Side-chain choices for an antibody against ribosomal protein uS17

How do we grip a surface that mixes greasy, polar and charged groups? At this site, strands set hydrocarbon side chains among threonines and a glutamate, and then run into a tail that carries both positive and negative charges. A binder has to cover that surface while replacing the hydrogen bonds that its polar groups would otherwise make with water.

Our target is the small ribosomal subunit protein uS17 from the Patescibacteria group: MKTFTGTVISLASQKTASVEVETSKIHPLYKKIVRRSKKFPCHLEDIKVNLGDKVLIQECRPVSKTKHFKVIEVIKQKEVRHS

We start from an antibody Fv, a pair of heavy and light variable domains: VH: EVQLVESGGGLVQPGGSLRLSCAASGFYFFPYNMNWVRQAPGKGLEWVGEIDSKEKGYTTHYAESVKGRFTISRDDSKNSLYLQMNSLKTEDTAVYYCARLVGRSYISSGKPVNDDPWGQGTTVTVSS VL: DIVMTQTPLSLSVTPGQPASISCKSSQSLLDSDGDNQLNWVLQKPGQSPQRLIYEASNRSSGVPDRFSGSGSGTDFTLKISRVEAEDVGVYYCMQLGSKITFGQGTKLEIK

A model of the two together, with the target as the first chain:
Amino acid sequence: MKTFTGTVISLASQKTASVEVETSKIHPLYKKIVRRSKKFPCHLEDIKVNLGDKVLIQECRPVSKTKHFKVIEVIKQKEVRHS
Amino acid sequence: EVQLVESGGGLVQPGGSLRLSCAASGFYFFPYNMNWVRQAPGKGLEWVGEIDSKEKGYTTHYAESVKGRFTISRDDSKNSLYLQMNSLKTEDTAVYYCARLVGRSYISSGKPVNDDPWGQGTTVTVSS
Amino acid sequence: DIVMTQTPLSLSVTPGQPASISCKSSQSLLDSDGDNQLNWVLQKPGQSPQRLIYEASNRSSGVPDRFSGSGSGTDFTLKISRVEAEDVGVYYCMQLGSKITFGQGTKLEIK
Repeated sequence: MKTFTGTVISLASQKTASVEVETSKIHPLYKKIVRRSKKFPCHLEDIKVNLGDKVLIQECRPVSKTKHFKVIEVIKQKEVRHS
Repeated sequence: EVQLVESGGGLVQPGGSLRLSCAASGFYFFPYNMNWVRQAPGKGLEWVGEIDSKEKGYTTHYAESVKGRFTISRDDSKNSLYLQMNSLKTEDTAVYYCARLVGRSYISSGKPVNDDPWGQGTTVTVSS
Repeated sequence: DIVMTQTPLSLSVTPGQPASISCKSSQSLLDSDGDNQLNWVLQKPGQSPQRLIYEASNRSSGVPDRFSGSGSGTDFTLKISRVEAEDVGVYYCMQLGSKITFGQGTKLEIK
């Protein structure tokens, strides 16, 4: 089952969060790092999320035509300041 | 069950090298920063360093006492954390713990999760 | 680096009596969300450390309500309302605001 880390960017309904997943790739032609992202509509069951939360999403049986992922964990790890 | 298990400790001469491992199970390892903390005999806890998640580029940070001599790495496919220790000194003698130090409560799979797990530790002795 | 100063370094307490441990940081531990990045950790004899309190005042799961944390910014306190034999060990404050650092530890013993 596919699993990704992403950021909650929208709460369209009580049962759905839109989660943005970023990746970095080396462009085959230009040989430099390219940032890419994809938005996943994710099902919320027995889990509460807020805008901006880091979450773990996992592939599941389709809940609807477009929802093939669910939120399985909220990652509330805060950034440690380094000087 | 959430578990961290360190291994690789032993006796080494000053100036030598040693590699520690930490095997994680029972939680999703890849999205979390991971830490090494040590405790010299009869002394308090001392943070050694951390490694960030893949999303943050696996960036590492170290205590000044070990910077340049120790290297933290991880292998998310093996749920494993590593500490490479070079140019060891007698003051590096300690029990070494791996730990996930989130420092707060959160929800996982619909259940609150309140753990910051620590391993049982592995002993490193640096002695002539 | 943030220096954590713990007092006292040792406590000897009669069972059933209260205990109080102070922790002071060289810099504020408040983050941009208004949360204090301060944990209390207990190491019982022969065991690995375990978290008692997170964000200055919240008990971790399974921690008895006789443990309470308070304070904000640079001054923090851990209180045990009635010390029990199982509370023996070394208590550390730990900051997570910058390059994790610990207090010196407070050894709690039973008289």

The structures and outcomes we will discuss are all computed predictions, and none has been tested by experiment. Numbering is sequential along each chain. Binder residues are marked heavy or light, and all others belong to the target. Each mutant is made from the best design so far, the baseline, and compared with it.

1. Under heavy F30N, the interface is predicted to become weaker. Heavy Phe30, in CDR-H1, lies against Thr3, Thr5 and Leu56 on the target's strands. The asparagine mutant cannot be placed reliably, so we can only infer that a small amide covers this patch less well than a ring. We keep phenylalanine.

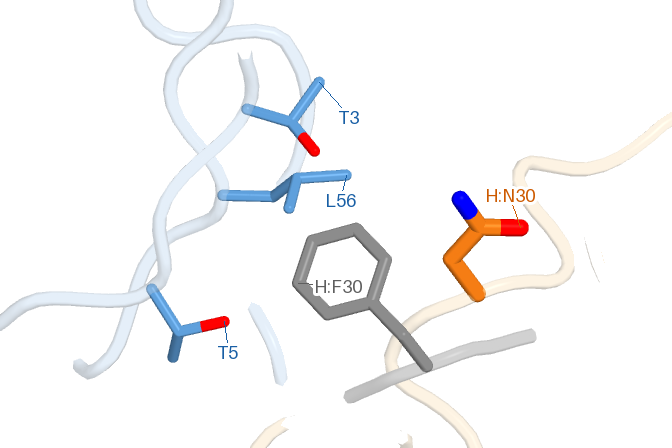
Heavy F30N is shown with the old side chain in gray, the new one in orange, and target Thr3, Thr5 and Leu56 in blue. Throughout, dashed lines are the polar contacts of just the one model drawn; some don't hold up in repeat predictions, and the text doesn't count them.

2. Following heavy K56R, the binder is expected to bind about as strongly as before. In CDR-H2, heavy Lys56 forms a salt bridge with Glu79 but sits near the like charge of Lys54. Arginine keeps the bridge and avoids that close approach, with no clear benefit, so the baseline stands.

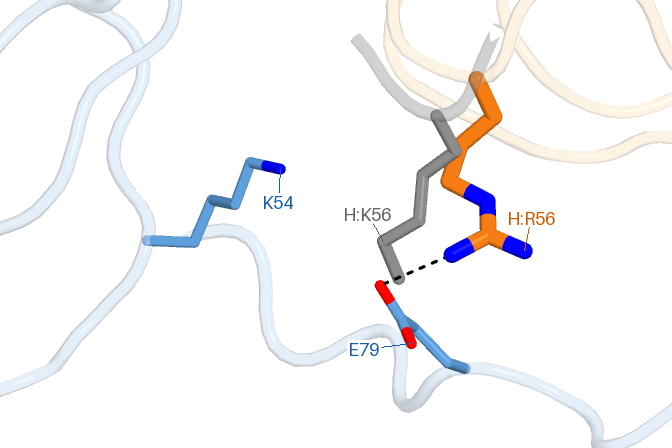
Heavy K56R is shown with target Lys54 and Glu79.

3. Set against the baseline, heavy S108K is judged roughly equivalent in predicted binding. Heavy Ser108, in CDR-H3, hydrogen-bonds to Glu73, whereas lysine only grazes Ile72 and Glu73. The salt bridge from heavy Lys56 to Glu79 also goes, suggesting that neither bond is essential. Serine stays.

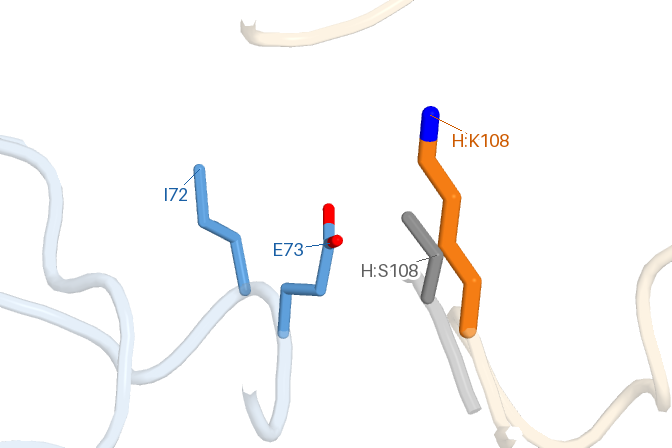
Heavy S108K is shown with target Ile72 and Glu73.

4. If the binder is given heavy Y32V, it is predicted to bind far worse. Heavy Tyr32, in CDR-H1, rests against Glu73 and Ile75 and hydrogen-bonds to that glutamate. We have no trustworthy structure for the mutant. Valine lacks both the ring and the hydroxyl, so either loss could be responsible, and we leave it behind.

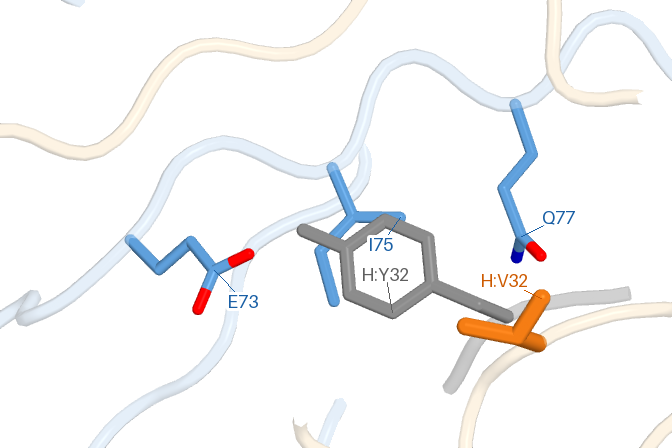
Heavy Y32V is shown with target Glu73, Ile75 and Gln77.

5. With heavy Y32F, the modelled association seems to deteriorate sharply. Again the mutant's placement is uncertain, but this substitution keeps the ring and removes only the hydroxyl. That points to the hydrogen bond with Glu73 as an important part of what tyrosine supplies. We keep tyrosine.

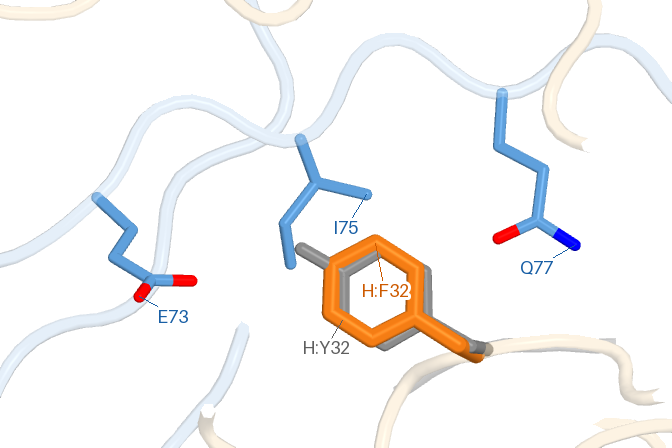
Heavy Y32F is shown with target Glu73, Ile75 and Gln77.

6. For heavy Y106E, the computed verdict is a roughly equivalent binder. Heavy Tyr106, in CDR-H3, leans on Glu73 and Lys76, while glutamate merely brushes Val74 and Lys76. Heavy Arg104 also loses its contact with the like-charged Lys78. Reduced repulsion may offset lost packing, or the ring may contribute little. The baseline is unchanged.

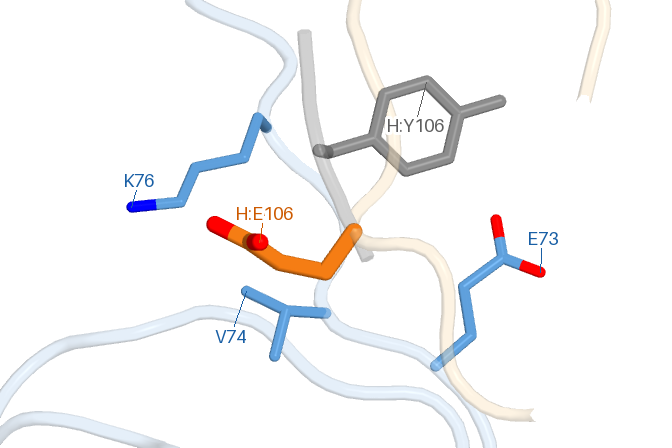
Heavy Y106E is shown with target Glu73, Val74 and Lys76.

7. Under heavy F30Y, the interface is predicted to become stronger. The ring still covers Thr5 and Leu56, and the residue now hydrogen-bonds to both the side chain and the backbone of Thr3. Nearby, heavy Tyr28 gains a hydrogen bond to Gln58 and heavy Pro31 meets Thr5, although heavy Lys56 lets go of Glu79. A ring with a polar tip plausibly suits this partly polar patch. This mutant becomes the baseline.

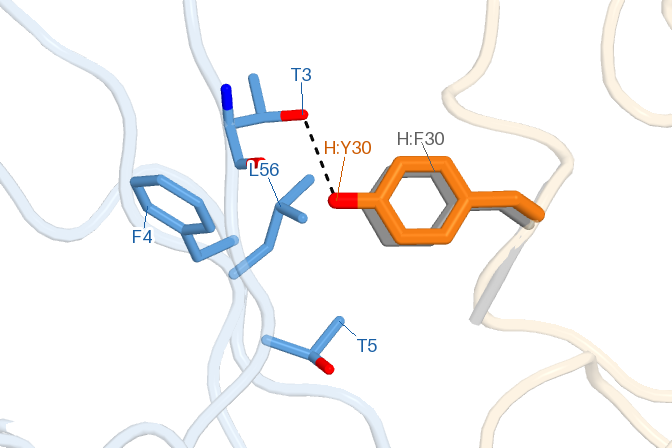
Heavy F30Y is shown with target Thr3, Phe4, Thr5 and Leu56.

8. Following heavy Y28R, the binder is expected to bind more weakly. Heavy Tyr28, in CDR-H1, covers Leu56 and Ile72 while bonding to Gln58. The arginine mutant has no dependable geometry, but a flexible, charged side chain is probably a poorer cover for those hydrophobic residues. Tyrosine stays.

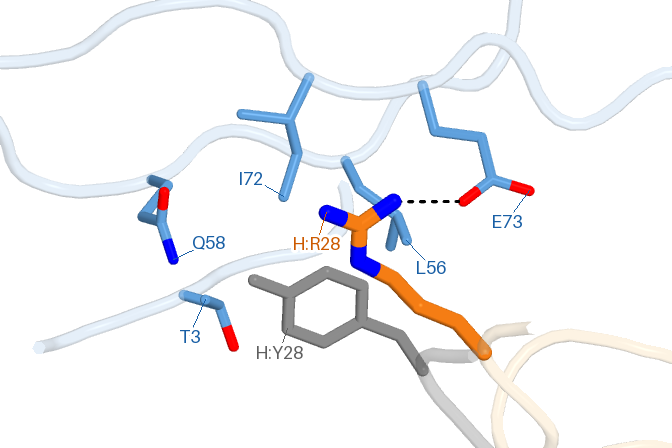
Heavy Y28R is shown with target Thr3, Leu56, Gln58, Ile72 and Glu73.

9. Set against the baseline, light S98D is judged better in predicted binding. In the current baseline, light Ser98 of CDR-L3 makes only glancing contact with Lys78 and His82. Aspartate settles against Arg81 and hydrogen-bonds to the side chain and backbone of Ser83. It appears to secure the end of the tail, where basic neighbors may welcome an acid, although no salt bridge is seen. We carry it forward with heavy F30Y.

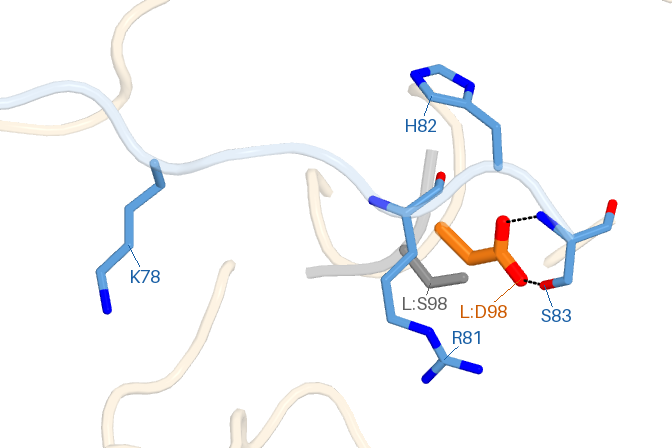
Light S98D is shown with target Lys78, Arg81, His82 and Ser83.

10. If the binder is given heavy G110V, we expect it to bind much as before. Heavy Gly110, in CDR-H3, scarcely reaches Asp46, and valine finds no lasting partner. Heavy Arg104 gains a backbone hydrogen bond with Lys76 but also approaches its positive charge, and these effects may cancel. We keep glycine.

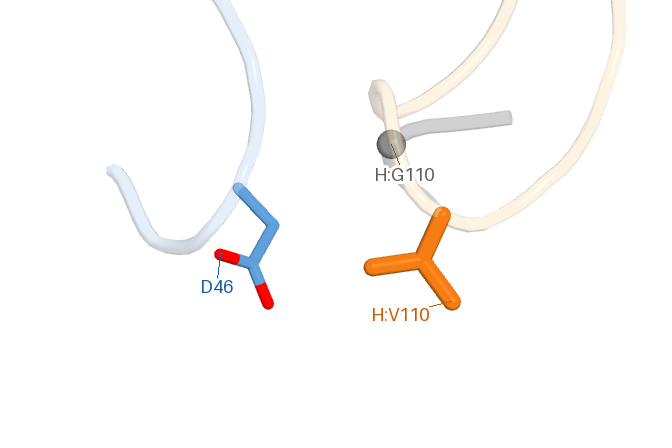
Heavy G110V is shown with target Asp46.

11. With heavy P31L, the modelled association seems to deteriorate greatly. Heavy Pro31, in CDR-H1, touches Thr5 and Ile75, and its backbone bonds to Gln77. Leucine keeps the Ile75 and Gln77 contacts but loses Thr5. Now look next door: heavy Tyr30 loses its bond to the Thr3 side chain and its packing against Thr5 and Leu56. New contacts from heavy Tyr28 and heavy Tyr32 do not compensate. Proline probably shapes the loop so that its neighbor fits, and we retain it.

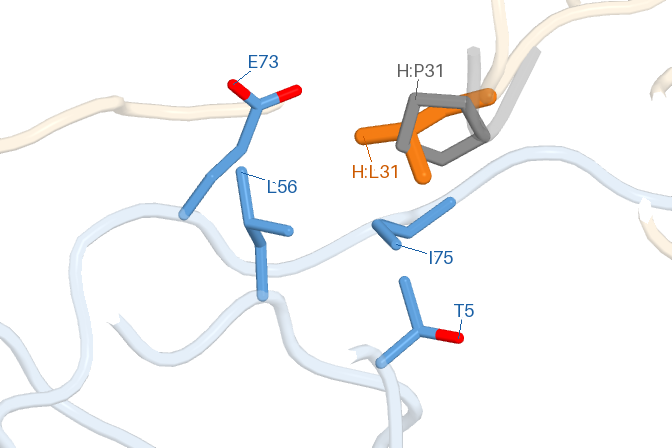
Heavy P31L is shown with target Thr5, Leu56, Glu73 and Ile75.

12. For heavy D52R, the computed verdict is an improved binder. Heavy Asp52, in CDR-H2, holds a negative charge close to Glu79. Arginine turns that encounter into a salt bridge and adds a hydrogen bond to the backbone of Val80. Replacing repulsion with attraction is the likely explanation, although CDR-H3 also gains contacts, with heavy Tyr106 meeting Ile47 and heavy Ile107 pairing backbones with Lys48. The substitution joins the baseline.

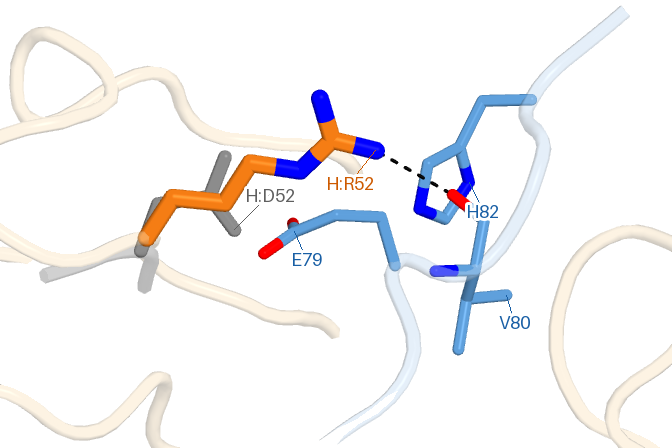
Heavy D52R is shown with target Glu79, Val80 and His82.

13. Under heavy Y106F, the predicted interface becomes neither clearly stronger nor weaker. Tyrosine lies against Ile47, Glu73 and Val74, and phenylalanine against Glu73 and Lys76. The loop trades backbone bonds with Asp46 and Lys48 for bonds with Val74 and Lys76. Since glutamate is also tolerated here in an earlier baseline, CDR-H3 seems to have several comparable arrangements. Tyrosine stays.

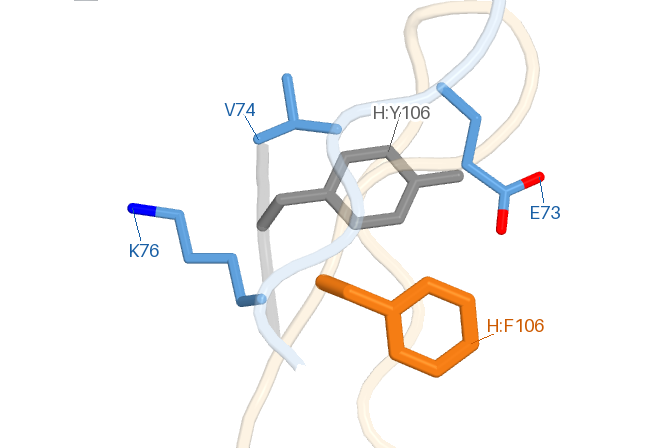
Heavy Y106F is shown with target Glu73, Val74 and Lys76, with the old binder laid onto the new pose.

14. Following heavy N33S, the binder is expected to bind more weakly. Heavy Asn33, in CDR-H1, packs against Gln77, bonds to it through the backbone, and hydrogen-bonds to Glu79. Serine keeps only the backbone bond, probably because it is too short for the rest. Heavy Pro31 also loses its bond to Gln77, and CDR-H3 loses contacts with Ile47 and Lys48. We keep asparagine.

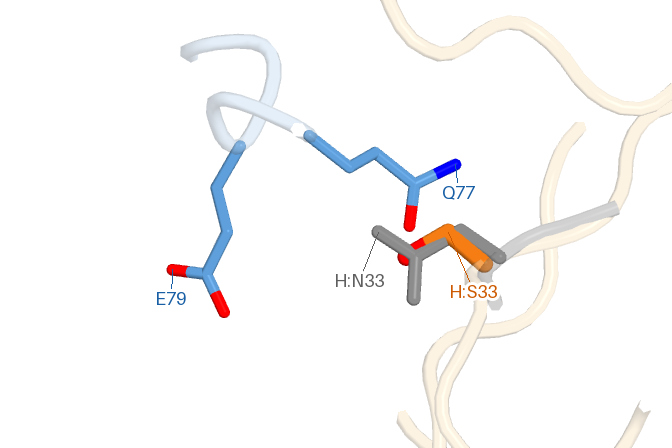
Heavy N33S is shown with target Gln77 and Glu79.

15. Set against the present baseline, heavy Y32V is judged worse in predicted binding. This time we can inspect the valine: it only skims Ile75 and Gln77, where tyrosine packs against Ile75 and bonds to Glu73. CDR-H3 also gives up contacts with Lys48, Glu73 and Gln77. The penalty is less severe than before, but it again suggests a need for the reach and hydroxyl of tyrosine, which stays.

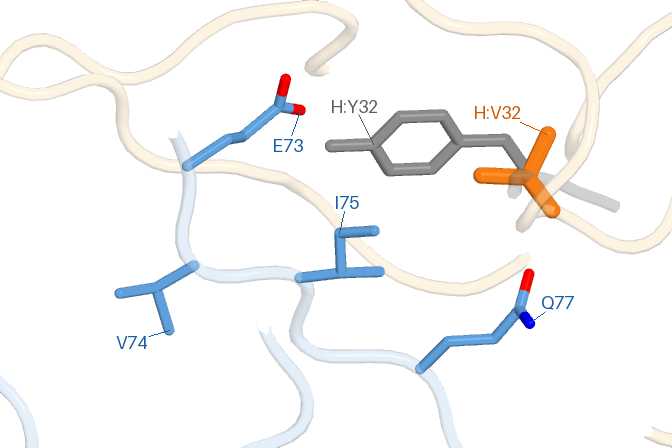
Heavy Y32V is shown with target Glu73, Val74, Ile75 and Gln77.

The best design of the series carries heavy F30Y/D52R and light S98D. It is predicted to bind far better than the start, and confidence in its modelled interface is moderate.

Here is its sequence: VH: EVQLVESGGGLVQPGGSLRLSCAASGFYFYPYNMNWVRQAPGKGLEWVGEIRSKEKGYTTHYAESVKGRFTISRDDSKNSLYLQMNSLKTEDTAVYYCARLVGRSYISSGKPVNDDPWGQGTTVTVSS VL: DIVMTQTPLSLSVTPGQPASISCKSSQSLLDSDGDNQLNWVLQKPGQSPQRLIYEASNRSSGVPDRFSGSGSGTDFTLKISRVEAEDVGVYYCMQLGDKITFGQGTKLEIK

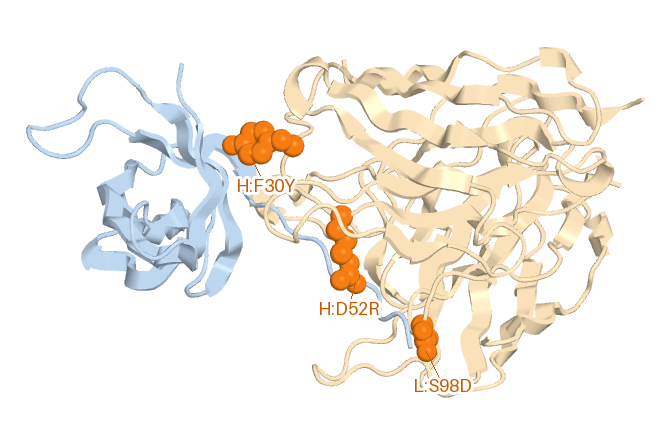
The whole final complex is shown with the target in pale blue, the binder in pale orange, and the side chains that differ from the start as orange spheres.

So what does this target want? Along the strands, the predictions favor a CDR-H1 whose aromatic rings have polar tips: heavy Tyr28 over Leu56 and Ile72, heavy Tyr30 reaching Thr3, and heavy Tyr32 bonding to Glu73. Heavy Pro31 appears to support that arrangement, and heavy Asn33 supplies an amide long enough to reach Glu79.

Along the tail, they favor complementary charges and hydrogen bonds, with arginine at heavy 52 facing Glu79 and aspartate at light 98 engaging Ser83. Light Asp31, light Asp33 and light Asp35 form salt bridges with Lys78, though no mutant tests their worth. Heavy positions 56, 106, 108 and 110 tolerate the substitutions tried without clear gain.

The predictions argue against trading the CDR-H1 rings for small or charged side chains, shortening heavy Asn33, or leaving an acid beside Glu79. Above all, they argue against removing the hydroxyl of heavy Tyr32 or replacing heavy Pro31 with leucine.